A glutamate in a loop, right beside a histidine, is where the binder's third and fourth helices converge on this target, a cupin type-2 domain-containing protein. The binder is an 87-residue minibinder. Everything said here about binding, structures and outcomes alike, comes from computational prediction rather than measurement.

Target: MLSKEKKSKKGHVVNIEKATIENNYFRKVLYTAENIQLVLMSLKPGEDIGEEIHQLDQFFRIESGEGKAILNGTSHKIGDGFSIIVPAGTRHNLINTSSHEPLKIYTLYAPPNHLDGTIHKTKAEAEKDEEHFDGETTE

Starting binder: GPSLTDEQVESLQRRALGMPAAEARKVLKGLSQYDLDRVNKAAKRALQAVEDQGGADPELQRKLENLLDVIQEQMARMREANERNEQ

Folding the sequences together gives this model.
Amino acid sequence: MLSKEKKSKKGHVVNIEKATIENNYFRKVLYTAENIQLVLMSLKPGEDIGEEIHQLDQFFRIESGEGKAILNGTSHKIGDGFSIIVPAGTRHNLINTSSHEPLKIYTLYAPPNHLDGTIHKTKAEAEKDEEHFDGETTE
Amino acid sequence: GPSLTDEQVESLQRRALGMPAAEARKVLKGLSQYDLDRVNKAAKRALQAVEDQGGADPELQRKLENLLDVIQEQMARMREANERNEQ
Repeated sequence: MLSKEKKSKKGHVVNIEKATIENNYFRKVLYTAENIQLVLMSLKPGEDIGEEIHQLDQFFRIESGEGKAILNGTSHKIGDGFSIIVPAGTRHNLINTSSHEPLKIYTLYAPPNHLDGTIHKTKAEAEKDEEHFDGETTE
Repeated sequence: GPSLTDEQVESLQRRALGMPAAEARKVLKGLSQYDLDRVNKAAKRALQAVEDQGGADPELQRKLENLLDVIQEQMARMREANERNEQ
């Protein structure tokens, strides 16, 4: 077994607003680095992510839509342009409160939470998939 | 094709406001999902501005509400089409 020559990383540069708005998958991992992971989410009208507690910090940005974020039982109205920081250990959920528009979100996990390249087309797929980050980065 | 500029989005929203609904639907069908979302946001901002003036222009408010209905119908059609393609 031979060591491979070390290669410089290219990184990830994208129009995140456009990518987020055009994503229709419930979850799509875009880029996984050692300490941060970029993931797109789209919630159908009335859909939520599901109540979770992570032992990592998570950032959310809302690019389009309306909804609420519940952090340790406290409700916050959210919409276009809002950010949410969920510190490690915080019980949280994000809910699309619109009856007619999707909620378009990008999120950063610190450290990564999902397998690189993961796509969940629907929430049901996500609930059935027991994947978790295994240490493999995009590059 | 290339995304609309911000000026083109604002211009399109204003022009669609002045169209019969059937013509507006044809124009909106030609937009990408991204540009359609931007036109939706422009119309929502315009409606909010009218509402902030306390209903001083009820005809404009009605026209904006109708345009938003048309935009949101097209957005729902695109979402439904995308869901079919996910099979």

That glutamate is target Glu101. Binder helix 3 also lies against a helical stretch of the target (Glu17 to Glu22) and a strand (Glu63, Ser64), while helix 4 runs past target His100, Pro45 and Lys44. Each candidate is made from, and compared with, the best design so far, which I call the template. Substitutions are always in the binder.

Q33S with R79T has a predicted consequence for complex formation: a loss. Binder Gln33 rests on target Glu22 and hydrogen-bonds to Asn24, while binder Arg79 lies against target Pro45 and bonds to the His100 backbone. The candidate has no reliable docked arrangement. The shorter side chains may not reach those partners, but the blame can't be divided.

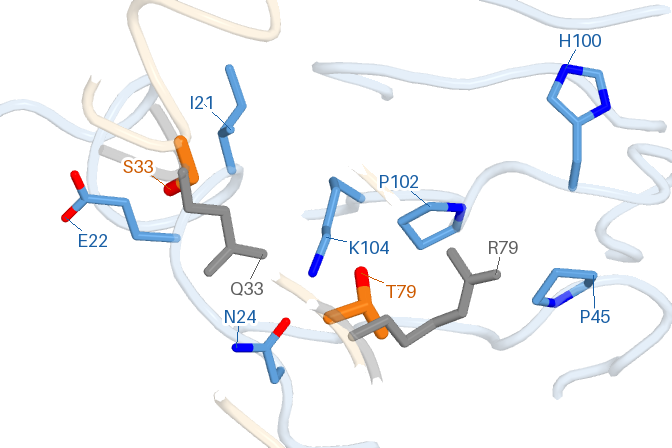
Q33S and R79T, with old side chains in gray, new ones in orange, and target residues including Glu22, Asn24, Pro45 and His100 in blue. Only one of the repeated predictions is pictured each time, with dashes for its possible hydrogen bonds; a bond that most other predictions lack is treated as absent in the text.

For Q72T, the computed verdict is inconsequential. On helix 4, Gln72 hydrogen-bonds to target His100 and Glu101, whereas threonine keeps only the packing against His100. The salt bridge from binder Glu83 to target Lys44 also goes, so these polar links look dispensable here.

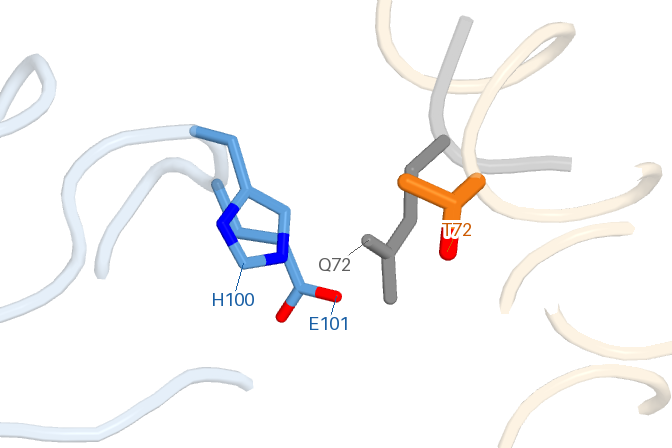
Q72T beside target His100 and Glu101.

Our model estimates that E83A diminishes binding. Alanine removes the helix 4 charge that pairs with target Lys44, and the binder's placement becomes uncertain. Q72T loses that same bridge at no cost, though, so the contact alone doesn't explain this.

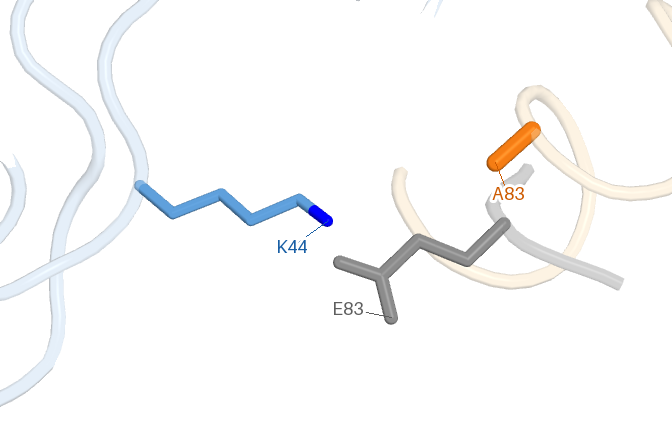
E83A beside target Lys44.

Y34E with Q72S brings a large predicted loss in complex formation. Tyr34, on helix 3, spreads over target Glu17, Lys18, Ile21 and Glu22 and hydrogen-bonds to Glu17. No trustworthy complex emerges afterwards. Trading that ring for an acid among acids is a plausible cause, although serine at 72 may contribute.

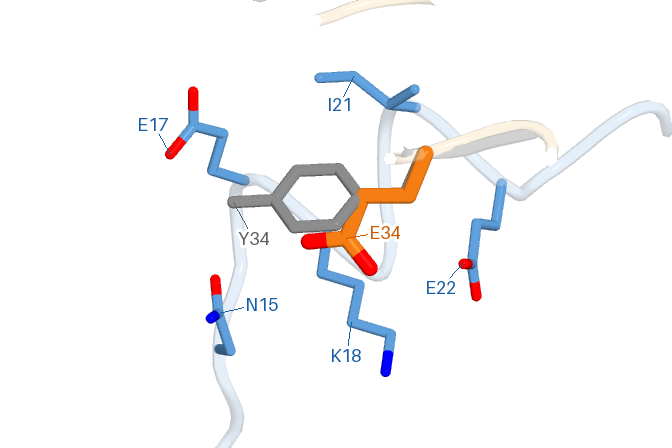
Y34E laid onto the template's pose, with target Glu17, Lys18, Ile21 and Glu22.

The modelled verdict on N40D is detrimental. Asn40, on helix 3, hydrogen-bonds to target Glu101, and the aspartate version doesn't dock convincingly. Aspartate has nearly the same shape, but its negative charge probably repels the glutamate.

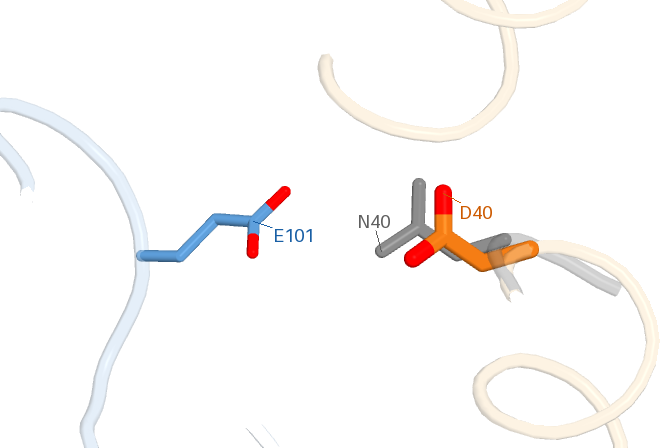
N40D beside target Glu101.

K41Y with R79Y is estimated to weaken binding. Lys41, on helix 3, hydrogen-bonds to the backbone of target Glu63 and leans on Ser64, and binder Arg79 bonds to the target backbone at His100. Rigid rings may fit poorly where these flexible donors reach, but there is no dependable structure to show which is responsible.

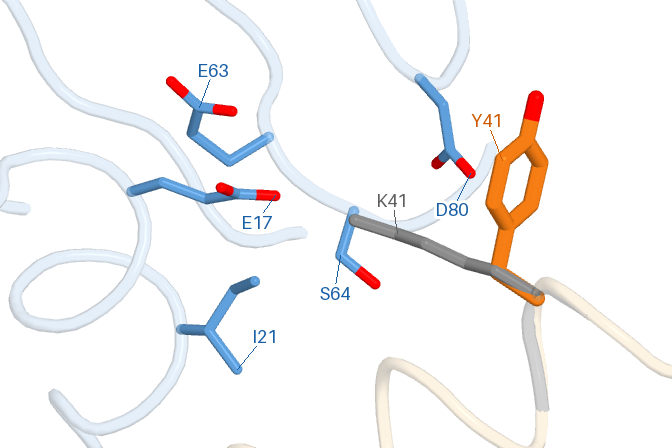
K41Y laid onto the template's pose, with target Glu17, Glu63, Ser64 and Asp80.

For Y34R, the expected consequence for the complex is a large loss. This time the tyrosine changes alone, and that is enough to leave the docking unresolved. A positive charge might seem suited to target Glu17 and Glu22, so I infer that the ring's packing across that helix, including Ile21, matters more than charge matching.

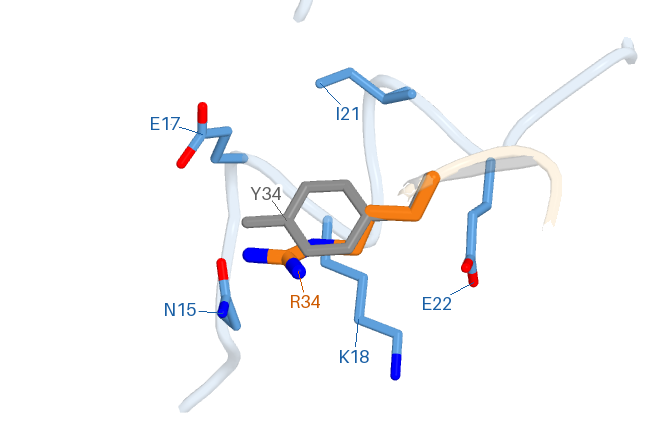
Y34R laid onto the template's pose, with target Glu17, Lys18, Ile21 and Glu22.

R79K with E86G is judged strongly detrimental in the prediction. Lysine keeps the charge but lacks arginine's flat, hydrogen-bonding end, which may matter near target Pro45 and His100. Glycine removes the side chain that the binder's terminal loop rests on target Tyr25, and adds flexibility. Either could be why the candidate finds no clear placement.

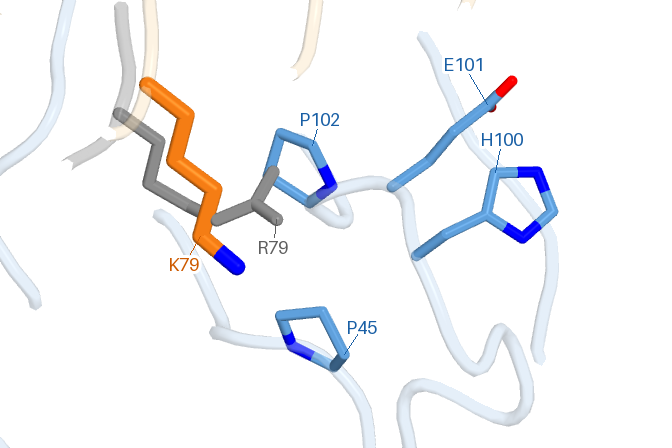
R79K near target Pro45, His100, Glu101 and Pro102.

Our model estimates that K41W sharply diminishes binding. Binder Lys41 reaches the target strand at Glu63 and Ser64, whereas the tryptophan version yields no credible complex. A bulky indole presumably can't stand in for a slender chain tipped with an amine.

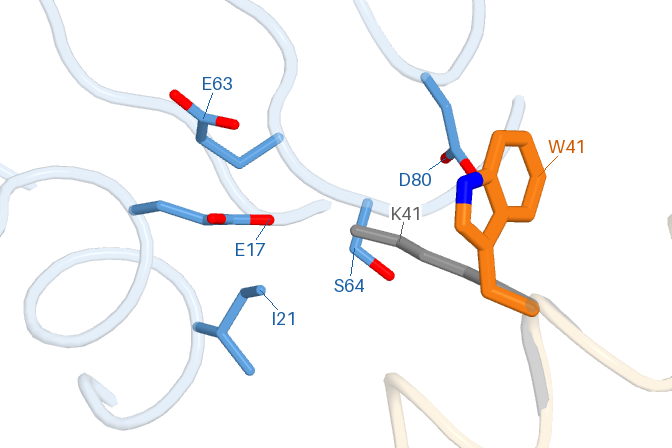
K41W laid onto the template's pose, with target Ile21, Glu63, Ser64 and Asp80.

S32K with Q72V means a large computed loss for complex formation. Ser32, in the loop before helix 3, only grazes target Glu22, and valine can't make binder Gln72's hydrogen bonds to target His100 and Glu101. The new arrangement is too uncertain to read. Since similarly shaped threonine is tolerated without those bonds, the contacts leave this unexplained.

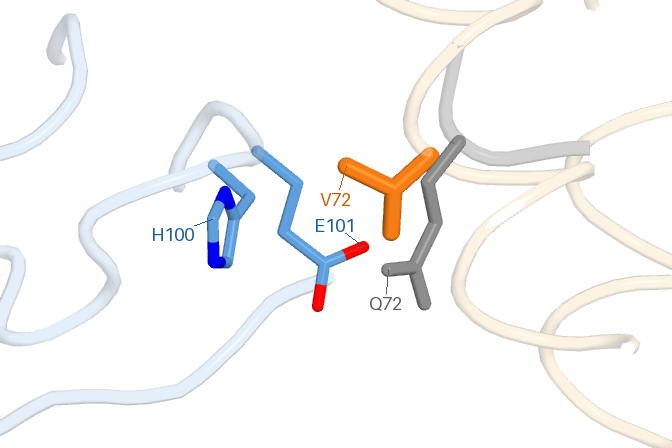
Q72V beside target His100 and Glu101.

On N40G with E86D, the predicted verdict is neutral. Glycine gives up the hydrogen bond to target Glu101, and the shorter Asp86 only brushes target Tyr25 and Lys121. Binder Lys44 loses its bridge to target Glu101, binder Lys41 stops packing on target Ser64, and binder Asp37 comes near the like charge of target Glu17. Why all this is tolerated is unclear, but it suggests that N40D suffers from added charge more than from a missing bond.

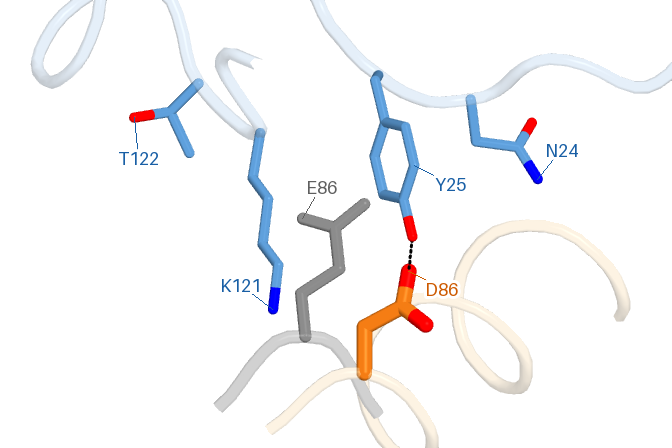
E86D near target Asn24, Tyr25 and Lys121.

E86V is estimated to leave binding unchanged. Valine sits against target Lys121, where the glutamate sits against target Tyr25. This binder loop position apparently doesn't require a charge.

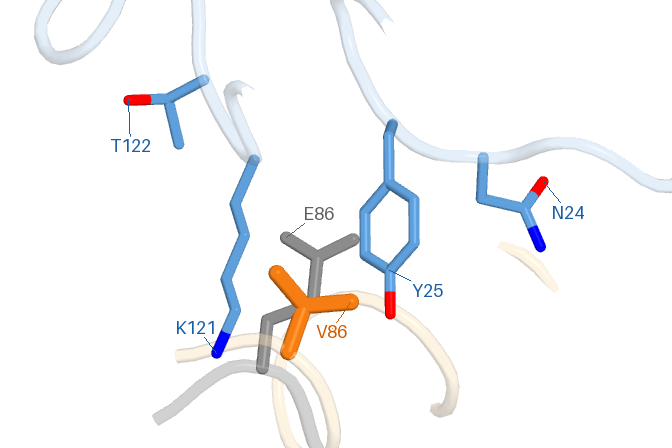
E86V near target Asn24, Tyr25 and Lys121.

D37Q with R79K carries a large predicted loss for the complex. Asp37, on helix 3, touches target Ile21 and hydrogen-bonds to Ser64, a fit that the longer glutamine may upset. No reliable docking remains. R79K appears in both this loss and the one with E86G, which makes it suspect without isolating it.

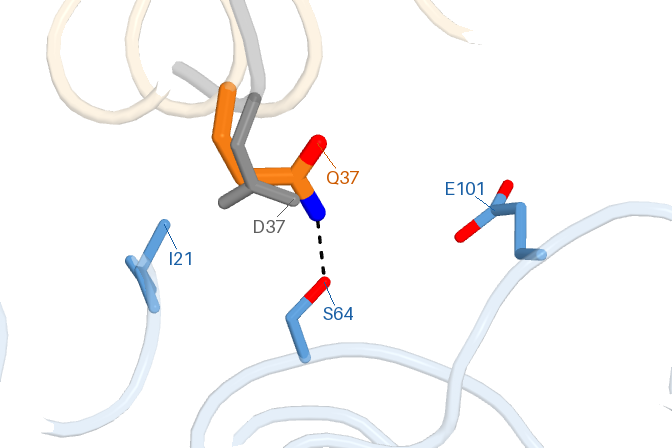
D37Q near target Ile21, Ser64 and Glu101.

For S32K with Y34I, the computed verdict is strongly detrimental. Isoleucine is hydrophobic but has neither tyrosine's broad face for the target helix nor its hydroxyl for target Glu17, and the binder can't be placed with confidence. That fits the other Tyr34 replacements, though the lysine at 32 could also hurt.

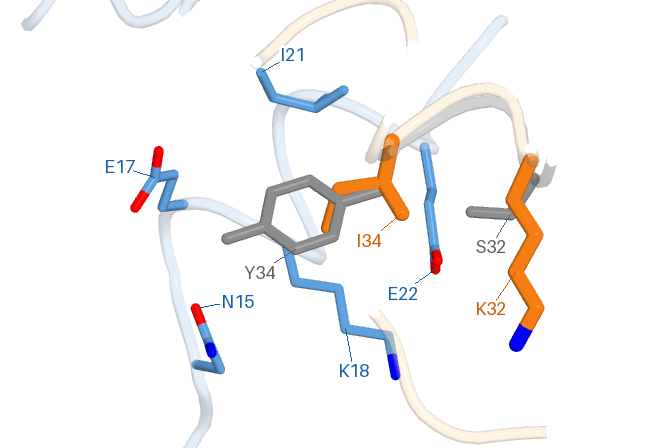
Y34I and S32K with target Glu17, Lys18, Ile21 and Glu22.

Our model estimates that R79W with N82F boosts binding. On helix 4, position 79 leaves target Pro45 and His100 to lie against target Asn24 and Lys44. Binder Asn82 scarcely reaches target Asn24, whereas phenylalanine covers both Asn24 and Tyr25, and binder Glu86 gains a salt bridge to target Lys121. Broader packing on these loops probably helps, though neither ring can take sole credit. This candidate becomes the template.

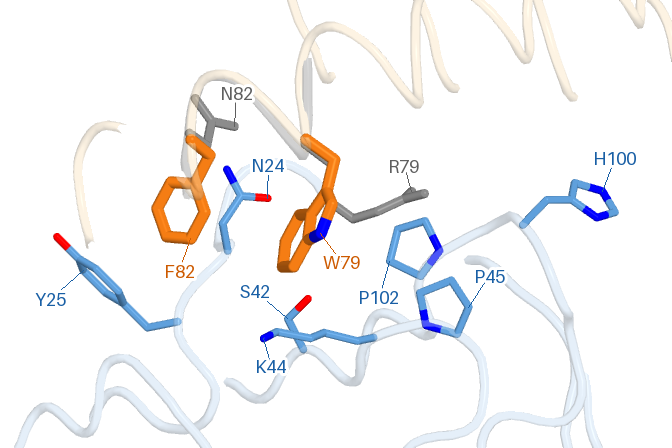
R79W and N82F with target Asn24, Tyr25, Lys44 and Pro45.

The predicted consequence of Q72H for complex formation is a large gain. In the current template, Gln72 only rests against target His100. Histidine keeps that contact and adds a hydrogen bond to target Glu101, perhaps because its rigid ring holds a donor in place while it packs. Elsewhere, binder Lys44 gains packing on target Glu101, and binder Lys41 loses a salt bridge to target Glu17. His72 is carried forward.

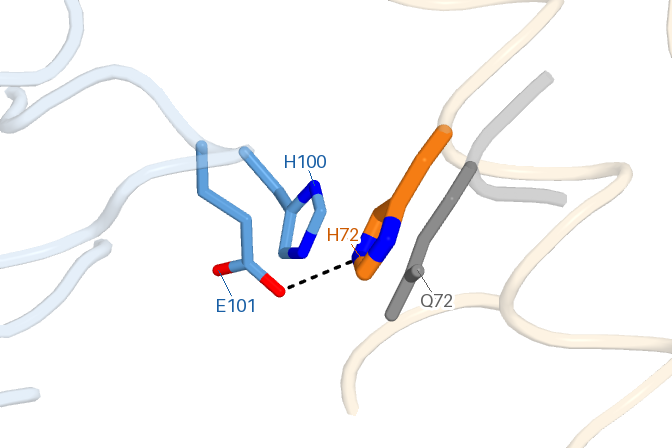
Q72H beside target His100 and Glu101.

K29A with N40K receives a modelled verdict of beneficial. Position 29, on helix 2, makes no consistent target contact before or after. At 40, lysine turns a hydrogen bond to target Glu101 into a salt bridge with packing, and also bonds to target Ser64. Binder Met75 now meets target Glu101 and Pro102, while binder Lys44 loses its packing on that glutamate. Lys40 is the likelier contributor, given the opposite result with aspartate, but it isn't tested alone. Both substitutions join the template.

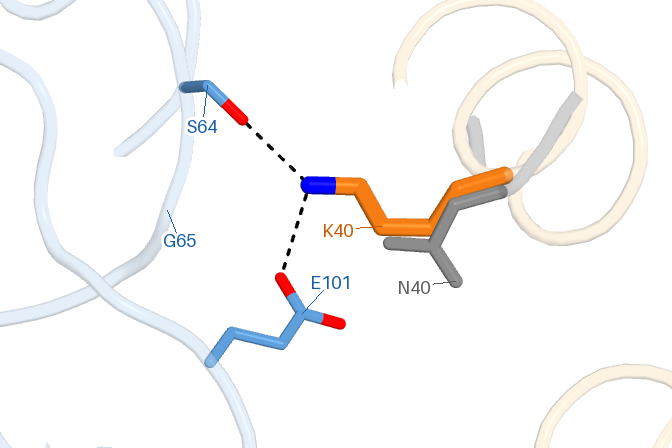
N40K with target Ser64, Gly65 and Glu101.

K41L with F82N is estimated to reduce binding greatly. Leucine touches target Asp80 in place of Ser64 and can't make lysine's bond to the Glu63 backbone. Asparagine at 82 keeps target Asn24 but loses Tyr25. Binder Glu86 also stops packing on target Lys121, and a renewed bridge from binder Glu83 to target Lys44 doesn't compensate. Both substitutions plausibly cost something.

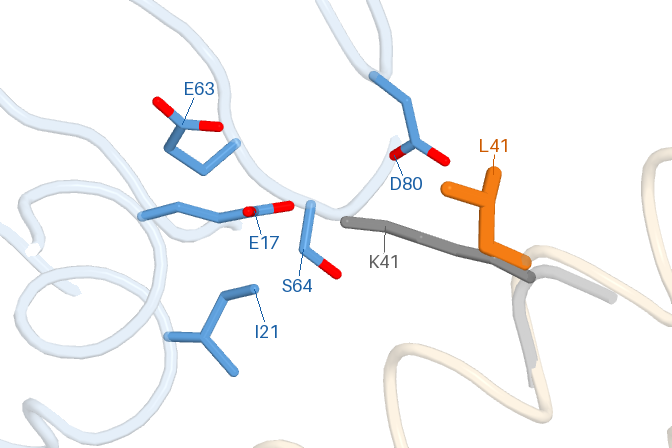
K41L near target Glu63, Ser64 and Asp80.

S3D with W79R makes no appreciable difference to predicted complex formation. In the binder's opening loop, aspartate turns a glancing contact with target Lys18 into packing and a salt bridge. Arginine at 79 trades target Asn24 and Lys44 for Pro45, and binder Glu83 pairs with target Lys44 again. Either tryptophan is dispensable once Phe82 is present, or Asp3 offsets its loss. The template stays as it is.

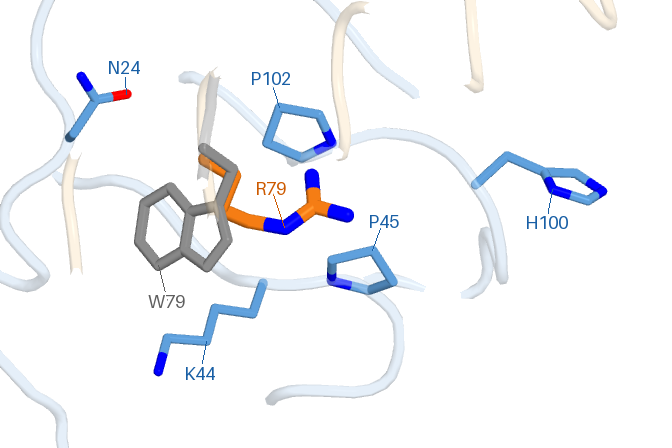
W79R with target Asn24, Lys44, Pro45 and His100.

The best design overall carries K29A, N40K, Q72H, R79W and N82F. It is predicted to bind far better than the start, with a confidently modelled interface.

Final binder: GPSLTDEQVESLQRRALGMPAAEARKVLAGLSQYDLDRVKKAAKRALQAVEDQGGADPELQRKLENLLDVIHEQMARMWEAFERNEQ

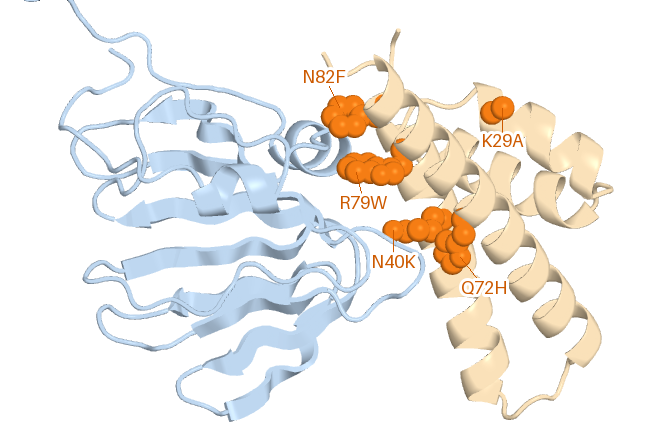
The whole final complex, with the target in pale blue, the binder in pale orange and the side chains that differ from the start as orange spheres.

On binder helix 3, the predictions favor tyrosine at 34 across the target helix around Ile21, and a slim donor, lysine, at 41 for the target's Glu63 backbone. Binder Gln33 and Asp37 supply hydrogen bonds to target Asn24 and Ser64, though neither is tested alone. Around target His100 and Glu101, they favor positive charge and a ring that can hydrogen-bond: binder Lys40, Lys44 and His72, with Met75 packing alongside. Further along helix 4, they favor aromatic cover for target Asn24 and Tyr25, with phenylalanine at 82 and tryptophan at 79, where arginine also serves in the company of Asp3. Binder position 86 is more forgiving.

The predictions argue against replacing binder Tyr34, putting rings or leucine at 41, trimming binder Glu83 to alanine, or setting an acid at 40 opposite target Glu101. Lysine at 32 or 79 also deserves caution, although both appear only alongside other substitutions.